Side-chain edits to a minibinder against a SUKH-3 immunity protein

The starting design was a helical minibinder of 88 residues, set against the strands and loops of its target, the SUKH-3 immunity protein from Actinokineospora globicatena. All structures and changes in binding described here were predicted by a computational model, not observed in an experiment.

Target sequence: MRESYVWAPQTFEVLRAVGWTSDRAVDTARWEAEIGAGGFTIGDPTFEPTRRFLAEFGDLEVDDHGPGIPKGCIWFTIAPLAIWRRAASAVRTAERLGVNQVYPIGHVQGHAILVMSDEGEVYVDWGPGHANLGSEREAIARLIQGDPVSVFNPRPS

Starting binder sequence: SREKKEFAKIIKSFSPEQKKVFREIFDLIQEGRFKKAFEIKLKHKDDPKLYELVDKIFAMPYWLIKIYLKKVIMYALLGKEDEDFLNN

The two are predicted to dock like this:
């Protein structure tokens, strides 16, 4: 089921350079223990999209594309413990996004937070604005490519 | 716009040393080296004018930086004053 998404060649090269493989499945137990200790509900099914995402992408960091890679890459880290650790903080984010629940999954540019909703959608929240990046692999591709849909629209002058 | 004019005003007020650091950070951002640029930002926490301006840049999505702020920043670093440019 996960094999339906096709990476653009440039995106694939970035992923391989940072350690992604098509069968990647890292141990998520440490993240789950800490997330649960923060008061998040981690039982199925609301947490399962987050568990799956962290198994595939957890600990990956993208901060440099090198020559020949599009310069649209945004520095991001899949590091759920690098942002707020308490479920109470997540409630405000979920309300702002209009979703039931969110789980921490990382950050962008050392500022914006990445979260996974209970429905399996990845959001980036910049504070003044936010964007739905789509599901798991789609969201990663948008972050790497710097696609305008991965950021909120600029305001006119 | 008001925000573009504010950025330009602050950059023009920088000392030569502040401009050098800001230029290094912004060059890295334009190269996509956000993490390295962020590390340099952290070294200058004791310079609030510089730190706060750079922090506002990191709070902007990448493509906004690329489209809107590049010309404003380069013009301010070069000392140019073009009101029509800043309003676009």
């Amino acid at each position: 089921m996960r094999e339906s998404y096709v990476w653009a060649p440039q995106t694939f090269e970035v992923l391989r350079a940072v350690g992604w493989t098509s069968d990647r499945a890292v141990d998520t137990a440490r993240w789950e223990a800490e997330i649960g200790a923060g008061g998040f509900t981690i039982g199925d099914p609301t947490f399962e999209p987050t568990r799956r995402f962290l198994a595939e992408f957890g600990d990956l960091e993208v901060d440099d594309h090198g020559p020949g890679i599009p310069k649209g890459c945004i520095w991001f880290t899949i590091a759920p413990l690098a942002i707020w650790r308490r479920a109470a903080s997540a409630v405000r984010t979920a309300e702002r996004l209009g979703v039931n629940q969110v789980y921490p999954i990382g950050h962008v540019q050392g500022h914006a937070i990445l979260v996974m909703s209970d429905e399996g959608e990845v959001y980036v929240d910049w504070g003044p604005g936010h964007a739905n990046l789509g599901s798991e692999r789609e969201a990663i591709a948008r972050l790497i490519q710097g696609d305008p849909v991965s950021v909120f629209n600029p305001r006119p002058s | 716009s008001r925000e573009k004019k504010e950025f330009a005003k602050i950059i023009k007020s920088f000392s030569p040393e502040q401009k050098k650091v800001f230029r290094e950070i912004f060059d890295l951002i334009q190269e996509g080296r956000f993490k390295k640029a962020f590390e340099i930002k952290l070294k200058h926490k004791d310079d609030p004018k510089l730190y706060e301006l750079v922090d506002k840049i990191f709070a902007m999505p990448y493509w906004l930086i690329k489209i809107y702020l590049k010309k404003v920043i380069m013009y301010a670093l070069l000392g140019k004053e073009d009101e029509d440019f800043l309003n676009n």

In helix 3 of the binder, F34, K35 and F38 gathered around the target's W75. F34 also touched target Q109, F38 lay against target G110, and K35 reached target D63 and formed a salt bridge with target E61. In helix 4, F58 rested on target Q109 and A59 on target H111, while the backbones of F58 and the loop residue M60 both hydrogen-bonded to that glutamine. Further along the binder, P61 met the target's W126 and F152, and helix 5 placed Y62 on target G72 and W63 on target P148.

Each mutant was compared with the parent sequence, meaning the best design up to that point. Edits always refer to binder residues.

Mutant 1. F34->Y/F58->H was computed to be strongly unfavorable. Both phenylalanines had lain against the target's Q109, with F34 also covering W75, and the mutant could not be placed reliably on the target. Each edit put polar atoms on a nonpolar ring, which may be costly if they are buried without a partner, but the two effects could not be separated.

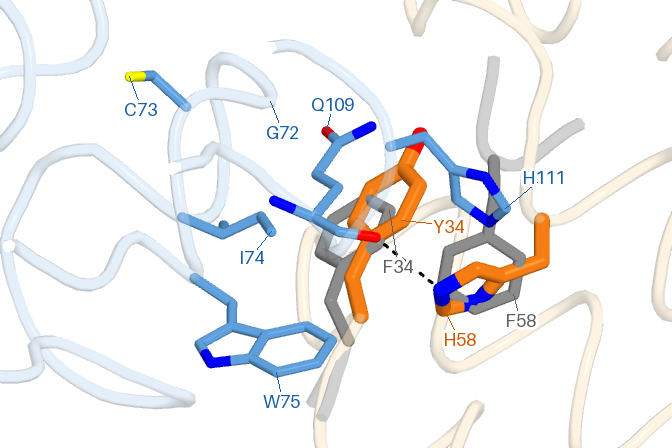
F34->Y/F58->H near target W75, Q109 and H111, with old side chains in gray, new ones in orange and target residues in blue. These views use one predicted model apiece and draw its polar contacts as dashes; only those that persist from model to model count as bonds in the text.

Mutant 2. R33->H/Y62->E scored below the parent sequence. The loop residue R33 had only grazed target D63, whereas Y62 had rested on target G72, and the mutant's binding position was uncertain. Glycine leaves backbone exposed for a flat ring to cover, so a charged glutamate there was a plausible cause, although R33->H may have contributed.

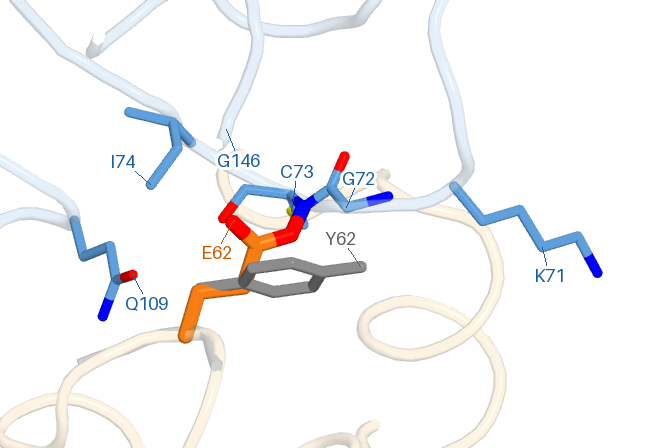
Y62->E beside target K71, G72 and C73.

Mutant 3. L64->K, on its own, was expected to reduce affinity sharply. L64 in helix 5 had made no consistent contact with the target, yet the lysine mutant had no dependable binding geometry. The contacts did not explain this. One possibility is that the leucine helped position helix 5 through nonpolar packing that a charged side chain disturbed.

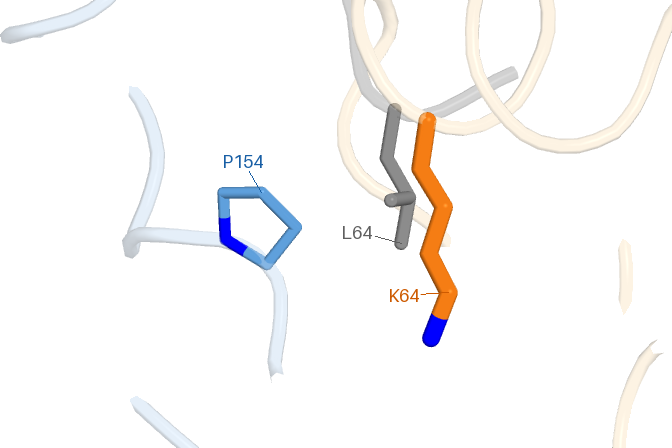
L64->K near target P154, with the mutant overlaid on the parent's pose.

Mutant 4. F38->H/A59->F came out far behind in the prediction. F38 had covered the target's W75 and G110, A59 had sat against its H111, and the model found no convincing arrangement for the mutant. A smaller, more polar ring at 38 might have covered its patch poorly, and a bulky ring at 59 might have crowded the histidine. Either could have accounted for the loss.

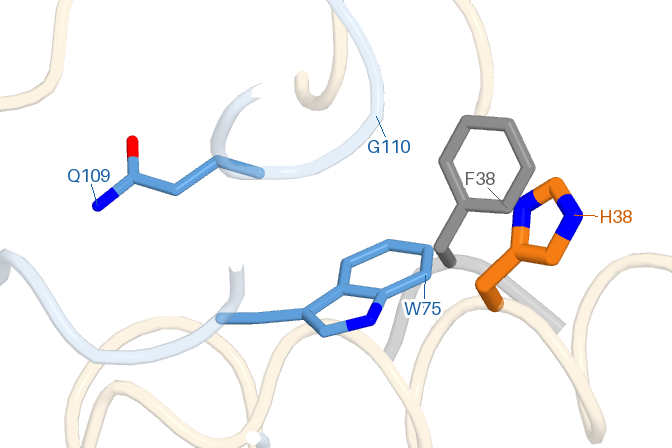
F38->H facing target W75, Q109 and G110.

Mutant 5. R33->N/K35->Y underperformed badly in silico. R33 had been only marginally in touch with target D63, but K35 had lain along the target's E61, D63 and W75, pairing its charge with E61. The mutant's placement was unreliable. Since tyrosine cannot form that salt bridge, the lysine edit was the likelier cause, though it was not tested alone.

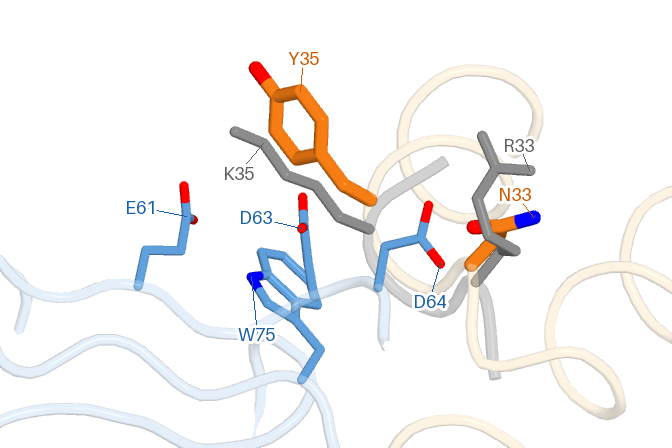
R33->N/K35->Y near target E61, D63 and W75, with the mutant superimposed on the parent's pose.

Mutant 6. The single edit A59->V scored far below the parent sequence. Alanine's methyl group had fitted against target H111, and with valine no trustworthy complex emerged. Valine branches close to the backbone and is also less suited to a helix. Together with the phenylalanine in mutant 4, this suggested that position 59 had little room to spare.

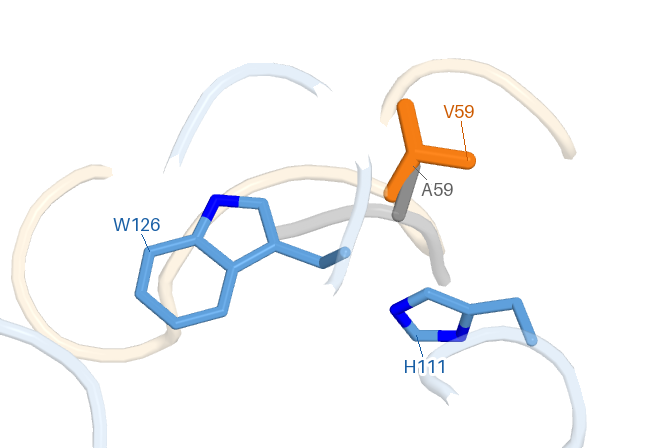
A59->V next to target H111 and W126.

Mutant 7. F38->M/M60->S was computed to be highly unfavorable. The parent had the F38 ring on target W75 and G110 and the M60 backbone bonded to target Q109, while the mutant's contacts could not be assigned with confidence. Serine retains the same backbone groups, so lost side-chain bulk at 60, the missing ring at 38, or both may have been responsible.

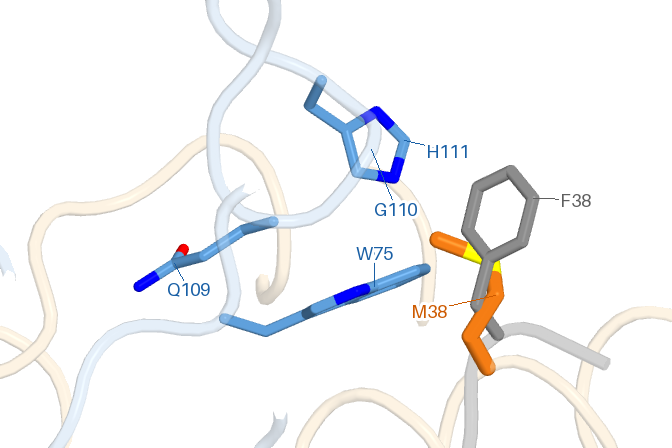
F38->M alongside target W75, Q109, G110 and H111.

Mutant 8. With F38->L/F58->Y, the design fell well behind in the prediction. The edits affected the cover over target W75 and G110 and the residue resting on target Q109, and how the mutant would dock remained unclear. Leucine is nonpolar but lacks a flat face, while tyrosine lengthened an already large side chain at 58. Neither could be blamed individually.

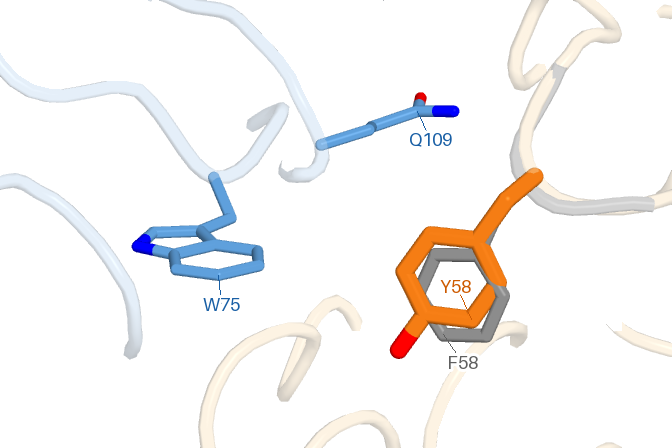
F58->Y by target W75 and Q109, with the mutant laid over the parent's pose.

Mutant 9. M60->Y was expected to enhance affinity. Tyrosine kept the backbone hydrogen bond to target Q109 and added side-chain contact with target R155. Elsewhere, binder E3 gained a salt bridge to R155 and binder Y62 reached target K71. An aromatic ring can lie well against arginine, and the broader side chain probably helped anchor this loop. This mutant became the parent sequence.

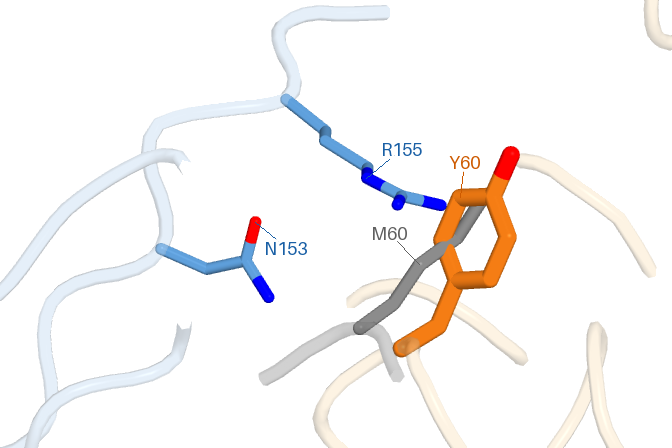
M60->Y near target N153 and R155.

Mutant 10. Y60->R/I67->V underperformed the new parent sequence in silico. R60 still bonded to target Q109 through its backbone but lost the tyrosine's contact with target R155. Position 67 made no lasting contact as either isoleucine or valine. Removing the ring and bringing a positive charge near another arginine offered a reasonable explanation, though an effect of V67 within the binder could not be excluded.

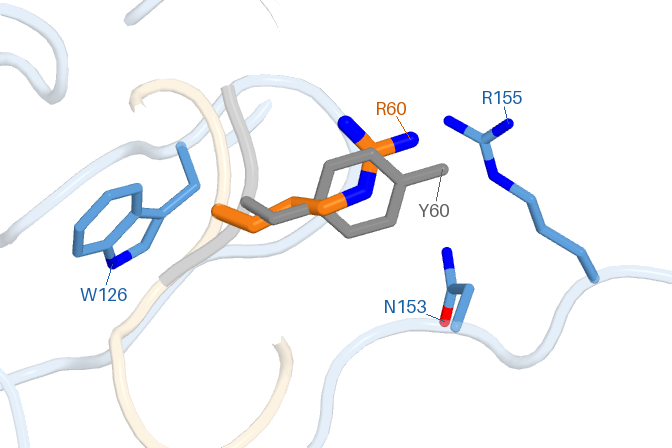
Y60->R with target W126, N153 and R155.

Mutant 11. I29->Q/P61->M was expected to reduce affinity substantially. P61 had rested on target W126, whereas M61 found no stable partner, and position 29 in helix 2 stayed off the interface. The binder shifted, bringing Y60 onto target P128 and Y62 onto target Q109. It lost the salt bridge from E3 to target R155, the contact of F34 with target W75, and the backbone bond from F58 to target Q109. Proline's rigidity may have shaped the loop, but the polar Q29 could also have loosened the fold.

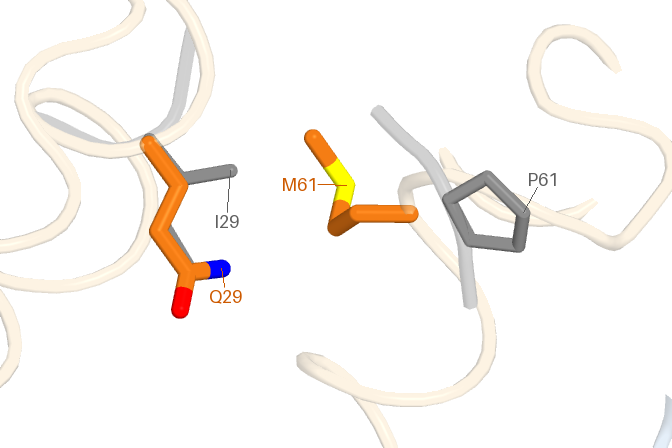
I29->Q/P61->M, with the parent binder overlaid on the mutant's pose and no target residue near enough to draw.

Mutant 12. W63->E came out behind in the prediction. The tryptophan had lain against target P148, and glutamate made no steady contact in its place. The binder also moved, losing the packing of K35 on target E61 and a backbone hydrogen bond from Y62 to target Q109. Proline sits well on a broad aromatic face, and removing that support apparently unsettled distant contacts too.

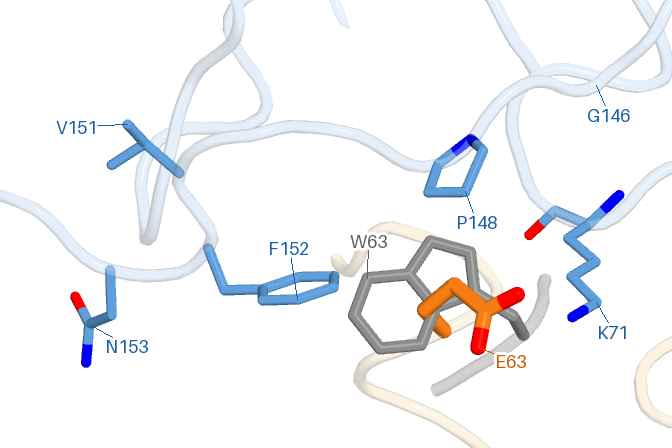
W63->E near target P148, V151 and F152.

Mutant 13. K35->E/Y60->S scored far below the parent sequence. K35 had paired with target E61 beside D63 and W75, and Y60 had engaged target Q109 and R155. No reliable pose was obtained for the mutant. Glutamate would face like charges on the target, and serine removed the ring that had been favorable in mutant 9, so both edits were plausible contributors.

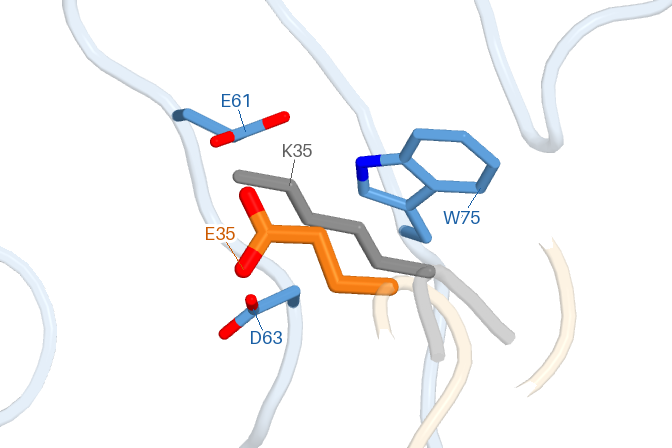
K35->E opposite target E61, D63 and W75, with the mutant superimposed on the parent's pose.

Mutant 14. Q30->M/R33->N outperformed the parent sequence in silico. R33 had no persistent contact in that parent, whereas N33 settled against target H65. Position 30 remained out of contact. The binder shifted and gave up the E3 salt bridge to target R155 and the Y62 contact with target K71, so these were evidently dispensable. The short amide may have suited the target's loop, or methionine may have steadied helix 2. The presence of N33 here also pointed further toward K35->Y as the difficulty in mutant 5. Both edits were carried forward.

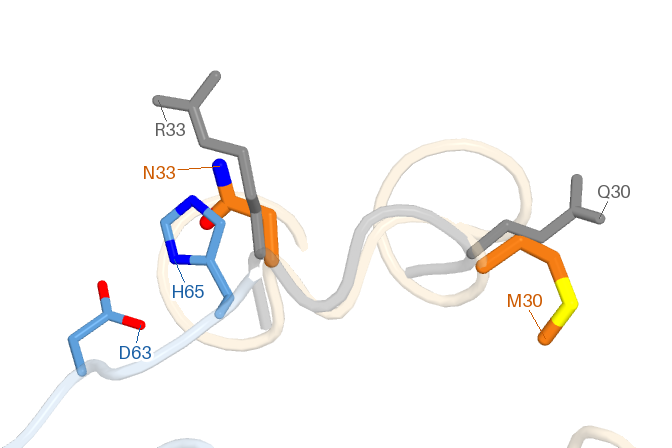
Q30->M/R33->N, shown with target D63 and H65.

Mutant 15. F38->Y/F58->V was computed to be favorable. Y38 covered target W75 and G110 as phenylalanine had, preserving a six-membered aromatic ring that histidine, methionine and leucine had lacked. In this parent, F58 had leaned on target Q109 and H111 without its earlier hydrogen bond. V58 kept the H111 contact and bonded to Q109 through its backbone. A compact side chain may have let the backbone approach more readily, although neither edit was isolated. Both entered the parent sequence.

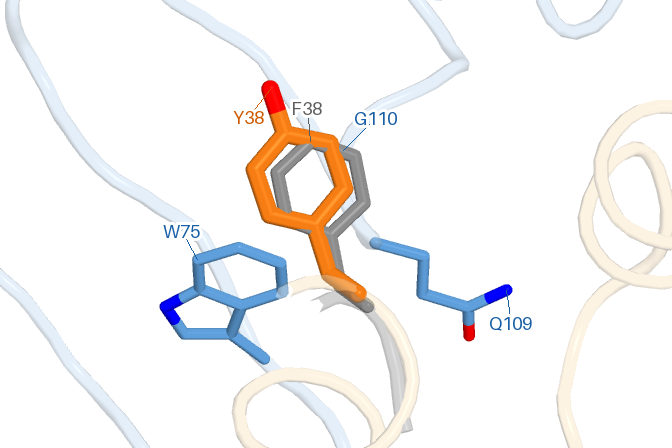
F38->Y beside target W75, Q109 and G110.

Mutant 16. E31->D/D55->S came out behind the parent sequence in the prediction. E31 had brushed the target's H65, G66 and C73, while the shorter D31 brushed only H65. Position 55 lightly touched target H111 before and after. Such faint contacts explained little, though both new residues tend to support helices less well. The edits were not kept.

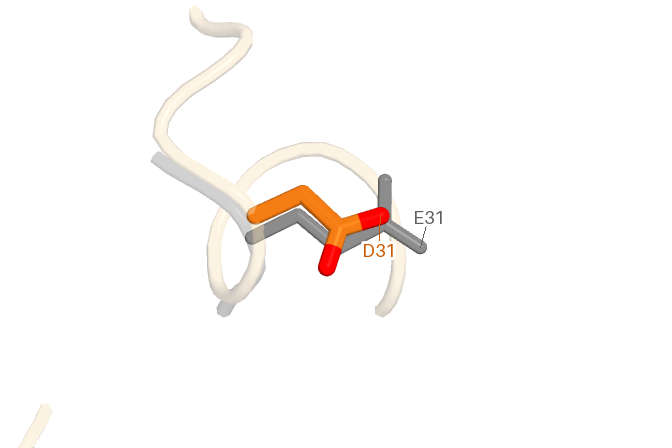
E31->D, with no target residue close enough to be shown.

The best design overall was mutant 15, which carried Q30->M/R33->N/F38->Y/F58->V/M60->Y. It scored far above the starting design, and its interface was predicted with confidence.

Final binder sequence: SREKKEFAKIIKSFSPEQKKVFREIFDLIMEGNFKKAYEIKLKHKDDPKLYELVDKIVAYPYWLIKIYLKKVIMYALLGKEDEDFLNN

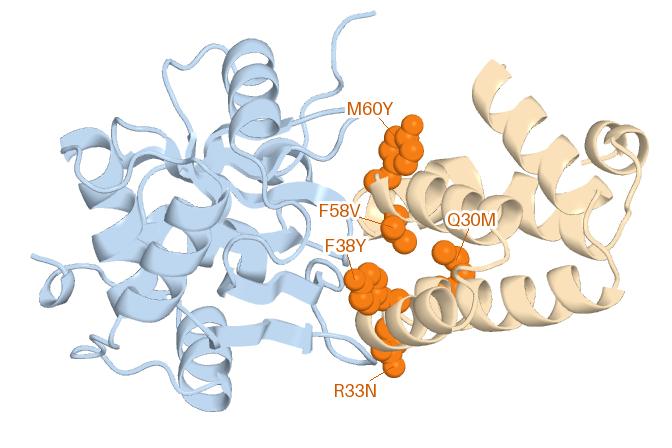
The final complex, with the target in pale blue, the binder in pale orange and the side chains that differ from the start as orange spheres.

Around the target's W75, the predictions favored a binder with phenylalanine at 34, a tyrosine or phenylalanine ring at 38 over target G110, and a positive lysine at 35 paired with target E61. Beside these, asparagine at 33 suited target H65. At the target's Q109 and H111, they favored backbone hydrogen bonds from 58 and 60, with compact valine at 58 and nothing larger than alanine at 59. The following stretch called for rings and nonpolar surface. In the final model, Y60 lay on target P128 and F152, P61 on target W126 and F152, Y62 on target G72 and C73, W63 on target P148, and L64 on target F152.

The clearest things to avoid, each shown by a single edit, were added bulk at 59, lysine at 64 and glutamate at 63. Paired edits argued less directly against losing the positive charge at 35 or the proline at 61, and against adding polar groups at 34 and 58. They likewise suggested that this target is predicted to prefer binders that keep aromatic rings at 38, 60 and 62.